The surface covered by this binder was a broad stretch of beta strands and connecting loops, with leucines and aromatic rings exposed among charged side chains. It belonged to an RHS repeat domain-containing protein from Enterobacteriaceae, and the binder was a helical miniprotein of 67 residues. All structures and effects on binding here were predicted, not measured, and may be mistaken.

The target, possibly one domain of the full protein: MRADGGAETFRYDGEGKIALHTGAMGQTTRYRHGAFDLLREVEDAGGQRILCHYDGAARLTQLTRSGNQQWRLHYDAAGQMAGEEDWSGRRTVYIRDEQGRLAEKHRPDGSVWRYAR

The starting binder: MSERAEEVIREIREAIRELGEFDGSPVAFVMIFAQLQAAARKSPELRERREELLRELIDAYDRFERR

The predicted pose of the binder on its target:
């Protein structure tokens, strides 16, 4: 399985969702799912855990990790992502056109990514 | 492979490329991961391809983190 630099493997939970990835160097990442097939936790090879939080509409609203750190997601009235704040509180803003499609992404460093429609 | 499945794969790969070159956030990873898993539930063709696409996602995320 790892005879020539290691073989990548995947394991699945009883509902068919990825539960464990083992990379070619033996590093593992664990994925835990909860109700409604929502991803609840990712644990990397170093043991760092990121927890995923959802609202009542099953939209991802926050990631948390050790040290009381959070990454927050904000949605507009139409239910589409409007912004996020990273672990350091730096903001990304998503600008949408009249059809609700992503038109611009304003990143924390001041750069803007524009999407053609 | 069906035209619809090819379209979904292209969409997922574009998101993976964006993550790896530009936006390697953990949020982007979680959302692409969820998109792929949802597609694999609905489509045998995507289910057959999911390990390939998951490898691409993980590799793209790892490349971004190592920069």
């Amino acid at each position: 399985m790892r005879a020539d630099g290691g073989a990548e493997t995947f394991r699945y939970d009883g509902e068919g969702k990825i539960a464990l990835h083992t990379g070619a160097m033996g590093q593992t990442t664990r994925y835990r799912h909860g109700a409604f097939d929502l991803l609840r936790e990712v644990e990397d090879a170093g043991g760092q855990r990121i927890l995923c939080h959802y609202d009542g509409a099953a939209r991802l609203t926050q990631l948390t990790r050790s040290g009381n750190q959070q990454w927050r997601l904000h949605y507009d009235a139409a239910g589409q992502m409007a912004g996020e704040e990273d672990w350091s509180g730096r903001r990304t803003v998503y600008i949408r056109d009249e059809q609700g499609r992503l038109a611009e992404k304003h990143r924390p460093d001041g750069s803007v990514w524009r999407y053609a429609r | 492979m069906s035209e619809r499945a090819e379209e979904v794969i292209r969409e997922i790969r574009e998101a993976i490329r964006e993550l790896g070159e530009f936006d390697g956030s953990p949020v982007a990873f979680v959302m692409i991961f969820a998109q792929l898993q949802a597609a694999a539930r609905k489509s045998p063709e995507l289910r057959e391809r999911r390990e390939e696409l998951l490898r691409e996602l993980i590799d793209a995320y790892d490349r971004f983190e190592r920069r």

The first step, D to E at position 62 in the binder's third helix, was expected to make no real difference. The aspartate had no stable partner, and the longer glutamate only grazed target Q27. The starting design was kept.

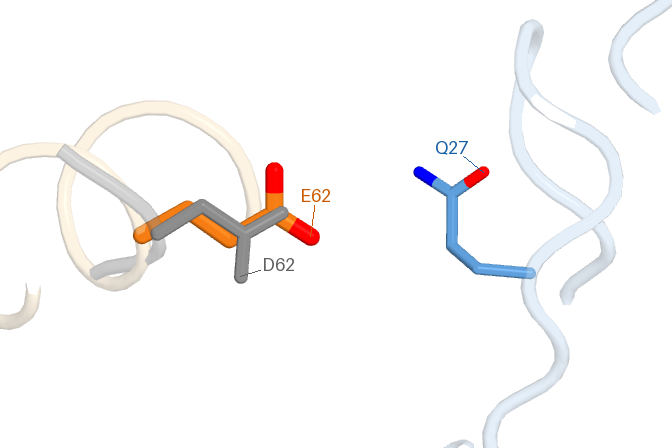
D to E at position 62 near target Q27, with the old side chain gray, the new one orange and target residues blue. Dashes in these pictures mark polar contacts in a single prediction; the description keeps to bonds found in a majority of the models.

E to D at position 18, in the first helix, also left predicted binding about the same. The shorter side chain lost a salt bridge to target K105 and a hydrogen bond to target Y115, which suggested that those links contributed little. The glutamate stayed.

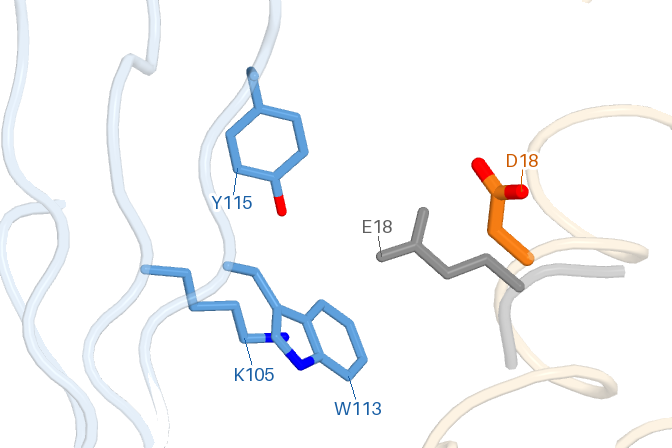
E to D at position 18, with target K105, W113 and Y115.

Next came A to M at position 34 in the second helix, which was expected to help. Alanine had made no lasting contact, whereas methionine reached target L38, L39 and Y54. Its long, flexible side chain probably covered a hydrophobic patch that a methyl group could not. This became the best design so far.

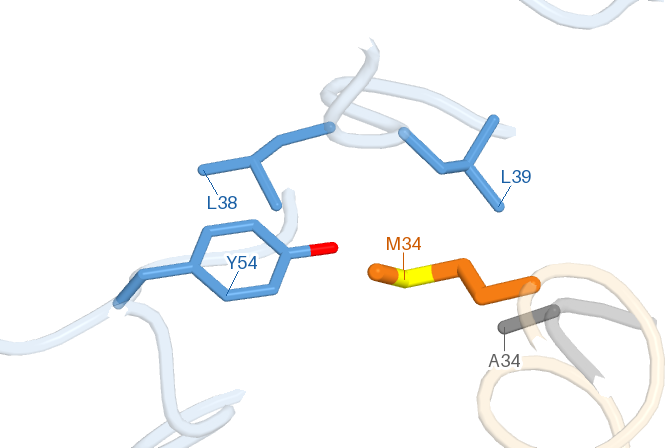
A to M at position 34, with target L38, L39 and Y54.

Combining Q to A at position 37, R to I at position 50 and I to E at position 58 brought no expected gain or loss. Binder A37 gave up a hydrogen bond to target H33, and binder I50 lost one to the backbone of target G16. The new glutamate hydrogen-bonded to target H21 and Y31, perhaps compensating. None was carried forward.

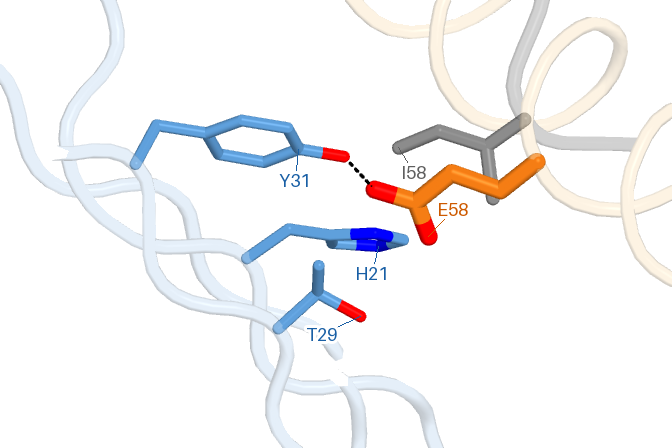
I to E at position 58, with target H21, T29 and Y31.

With R to N at position 55 and I to M at position 58, the prediction hardly moved. Asparagine traded a salt bridge with target E8 for hydrogen bonds to target E8 and H21, while methionine kept target H21 and added T29. It looked like an even exchange, and the pair was dropped.

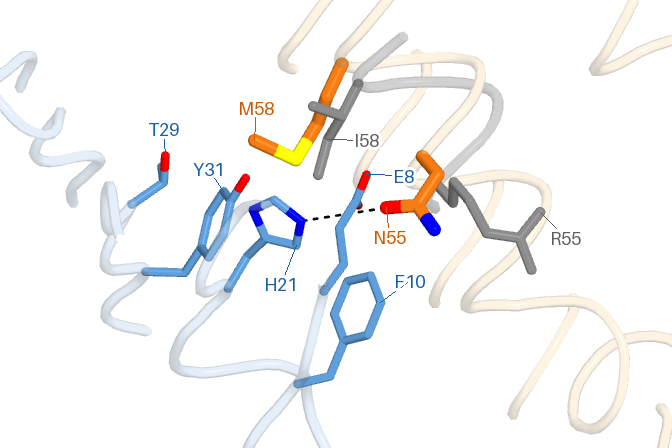
R to N at position 55 and I to M at position 58, with target E8, F10, H21 and T29.

P to G at position 26, V to F at position 27 and R to M at position 41, all in the second helix, were together expected to hurt badly. Proline had nestled against target L63, W71 and W87, but glycine only brushed L63. Methionine lost the salt bridge to target D37. Although phenylalanine touched more of the target than valine had, that apparently could not offset the losses, and the set was discarded.

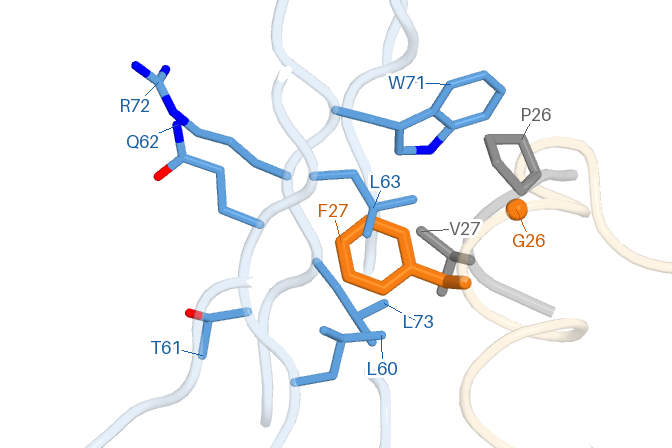
V to F at position 27 and P to G at position 26, with target L60, L63, W71 and L73.

In the third helix, R to L at position 50, E to L at position 51 and I to A at position 58 came with a large predicted penalty. Binder L50 lost hold of the target, binder L51 kept only target F10, and the alanine scarcely reached target H21. Removing both side chains that had held target Y12, along with their hydrogen bonds, may have been the problem. These mutations were left behind.

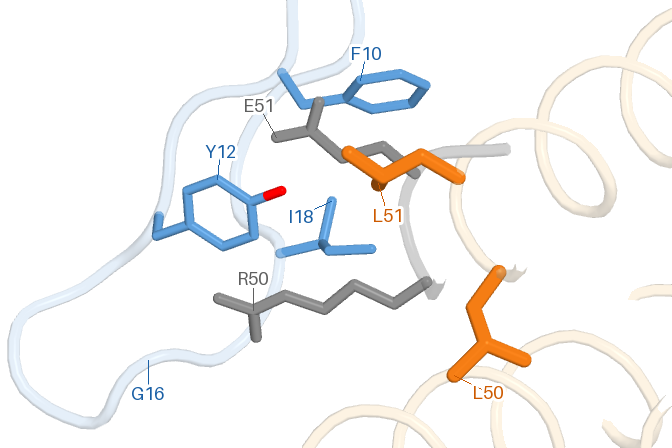
E to L at position 51 and R to L at position 50, with target F10, Y12, G16 and I18.

On its own, Q to M at position 37 was expected to be neutral. Methionine stayed against target K17 and swapped the hydrogen bond to target H33 for contact with target I18. That bond seemed dispensable, though glutamine remained in place.

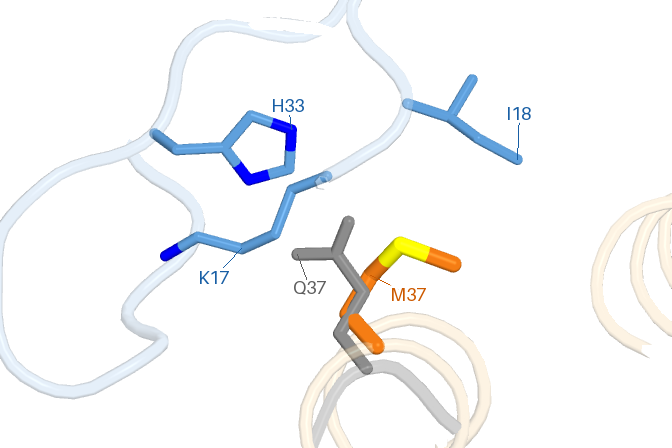
Q to M at position 37, with target K17, I18 and H33.

The following step joined V to A at position 27, M to F at position 31 and L to Q at position 54, and was expected to help. Alanine kept target L73 but let go of L63 and W71, while phenylalanine held target L60 and M81 and added L73. The two sat about a helical turn apart, so shrinking one may have made room for the other. Glutamine preserved leucine's contacts with target F10 and I18 and added a hydrogen bond to target Y31. The credit could not be divided, and all three entered the best design so far.

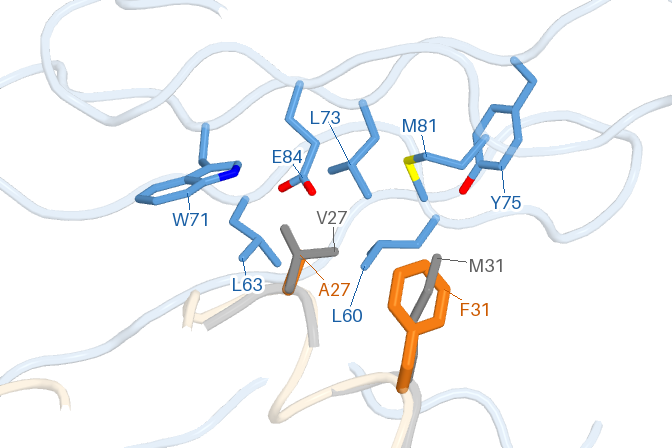
V to A at position 27 and M to F at position 31, with target L60, L63, W71, L73 and M81.

E to H at position 51 and R to H at position 55 had little predicted effect. The salt bridge to target E8 vanished, but binder H51 lay against target Y12 and G16, and binder H55 took over both the contact with target F10 and the hydrogen bond to Y12. Keeping those rings engaged may have been enough. Neither histidine was retained.

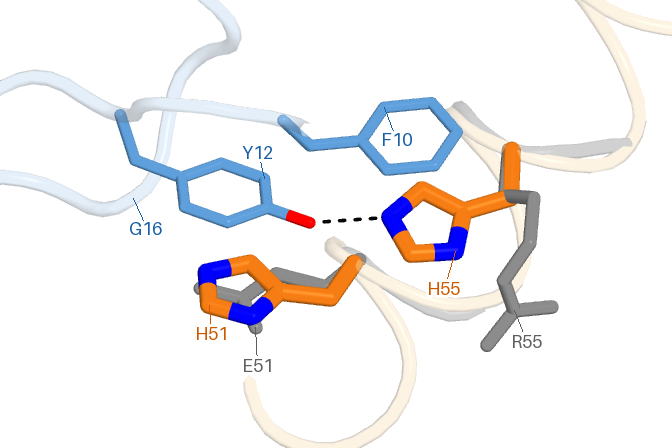
R to H at position 55 and E to H at position 51, with target F10, Y12 and G16 and the old binder overlaid on the new pose.

F to T at position 33, paired with E to I at position 51, was expected to hurt. The phenylalanine had spanned target I18, Y31, H33 and L39, of which threonine reached only L39. Isoleucine still touched target F10 and Y12 but could not hydrogen-bond to the tyrosine. Either loss could have mattered, and the pair was rejected.

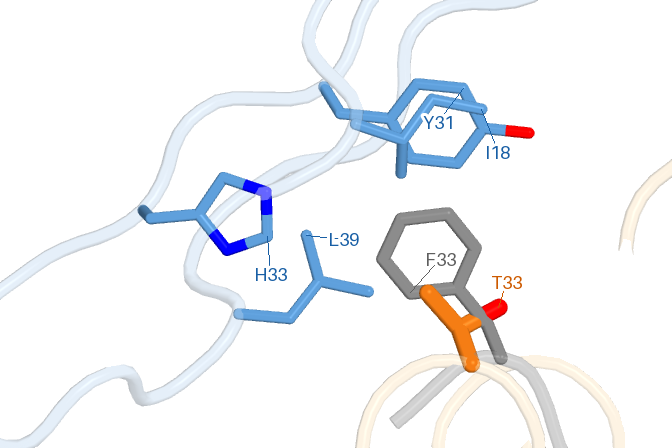
F to T at position 33, with target I18, Y31, H33 and L39.

For P to N at position 26 with F to W at position 31, the expected harm was large. Asparagine only skimmed the patch where proline had rested, and tryptophan made no stable contact in place of phenylalanine's with target L60, L73 and M81. The bigger ring may not have fitted. Both mutations were set aside.

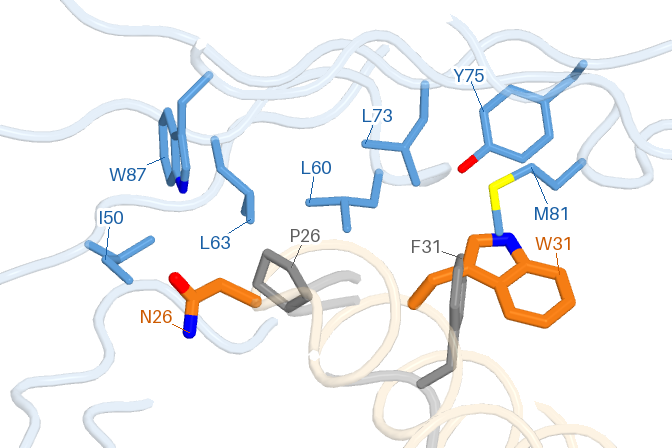
P to N at position 26 and F to W at position 31, with target L60, L63, L73, M81 and W87.

P to N at position 26 returned alongside F to Q at position 33, a combination also expected to hurt severely. Asparagine now touched target I50 and hydrogen-bonded to target W87, but left L63 and W71. Glutamine kept target Y31 and L39 while losing I18 and H33. Polar amides seemed poor substitutes for nonpolar rings here, and neither was kept.

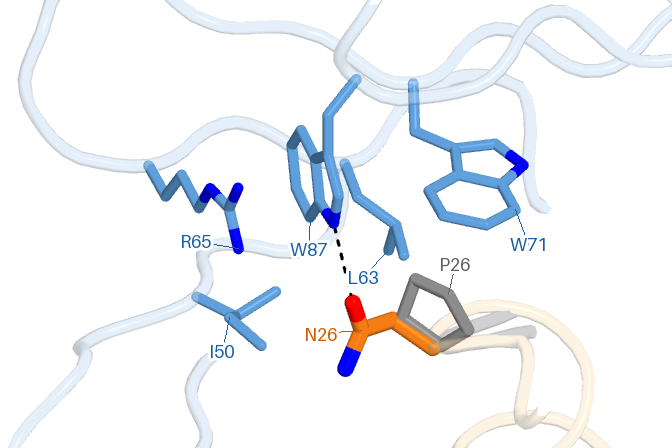
P to N at position 26, with target I50, L63, W71 and W87.

D to E at position 23, in a binder loop, and Q to D at position 37 were expected neither to help nor to hurt as a pair. Glutamate maintained the salt bridges to target K105 and R107, so either acid appeared to suit that basic spot. Binder D37 lost glutamine's hold on target I18. The best design so far was unchanged.

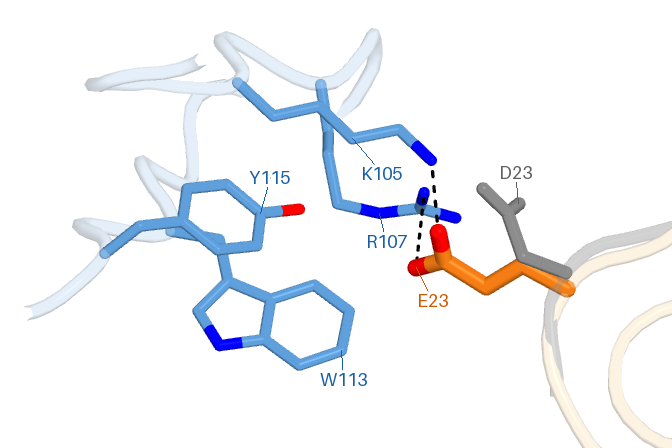
D to E at position 23, with target K105, R107, W113 and Y115.

Together, I to A at position 58 and F to Y at position 64 were expected to help, and both were adopted. Alanine made only glancing contact with target H21, where isoleucine had rested, and tyrosine just reached target W71, whereas phenylalanine had lacked a partner. Binder F29 gained target V42, hinting at a small shift, but the contacts did not clearly explain the gain.

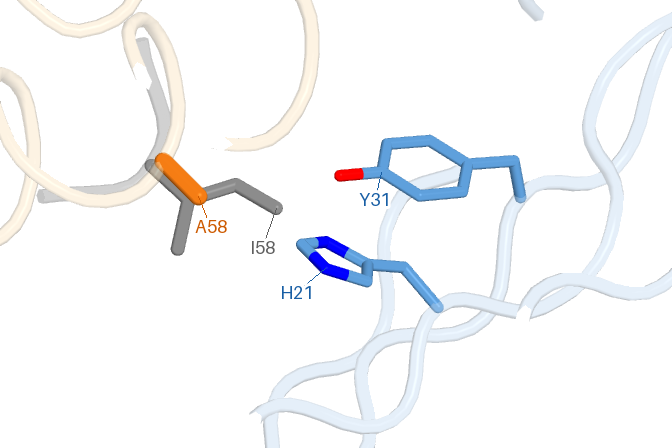
I to A at position 58, with target H21 and Y31.

A step combining P to E at position 26, F to L at position 33 and E to G at position 51 was expected to hurt. Glutamate hydrogen-bonded to target W87 but abandoned L63 and W71. Leucine held target I18 and L39 without reaching the rings of Y31 and H33, and glycine retained only a faint touch on target Y12. Lost packing was a likely cause, and the set was not adopted.

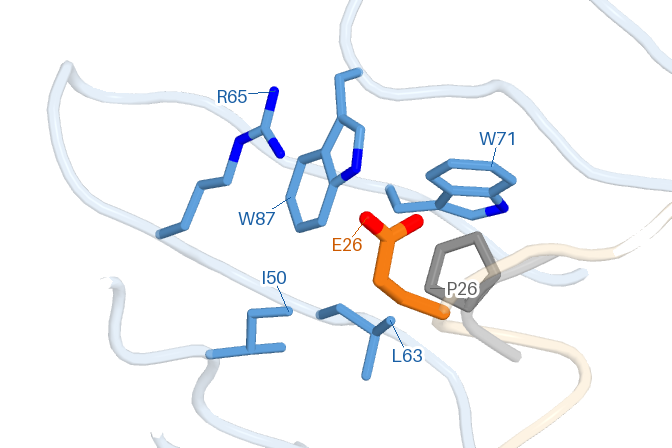
P to E at position 26, with target I50, L63, W71 and W87.

The best design overall carried the new residues A27, F31, M34, Q54, A58 and Y64. It was predicted to bind far better than the start, with a confidently modelled interface.

Its sequence: MSERAEEVIREIREAIRELGEFDGSPAAFVFIFMQLQAAARKSPELRERREELQRELADAYDRYERR

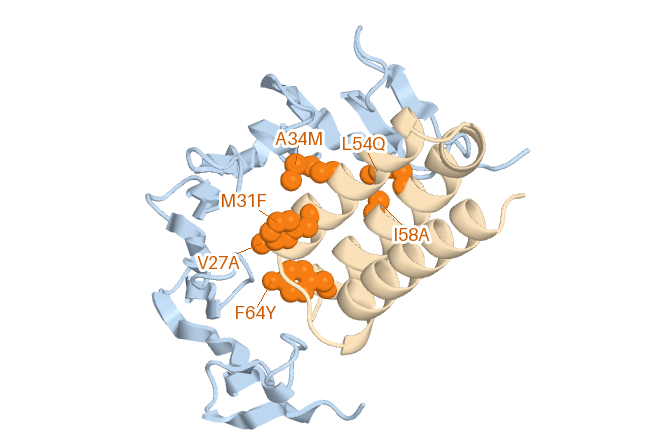
The final complex, with the target pale blue, the binder pale orange and side chains that differ from the start as orange spheres.

Against this target, the predictions favored a hydrophobic second helix fitted closely to the strands. The clearest evidence was for a long nonpolar side chain at binder position 34, reaching target L38, L39 and Y54. Binder P26, F29, V30 and F33 carried much of the remaining packing, joined by a small A27 beside an aromatic F31. Every step that replaced binder P26 or F33 was expected to hurt, as were those with phenylalanine at position 27 or tryptophan at position 31, although none of these mutations was tested alone.

Around that core, the favored design used polar side chains: an acid at binder position 23 facing target K105 and R107, binder R41 facing target D37, and binder R50, E51 and Q54 combining packing with hydrogen bonds around target F10, Y12 and I18. Binder positions 18, 37, 55, 58 and 62 tolerated change. The predictions argued against making positions 50 and 51 both nonpolar, and against giving up the core's close packing for a new hydrogen bond.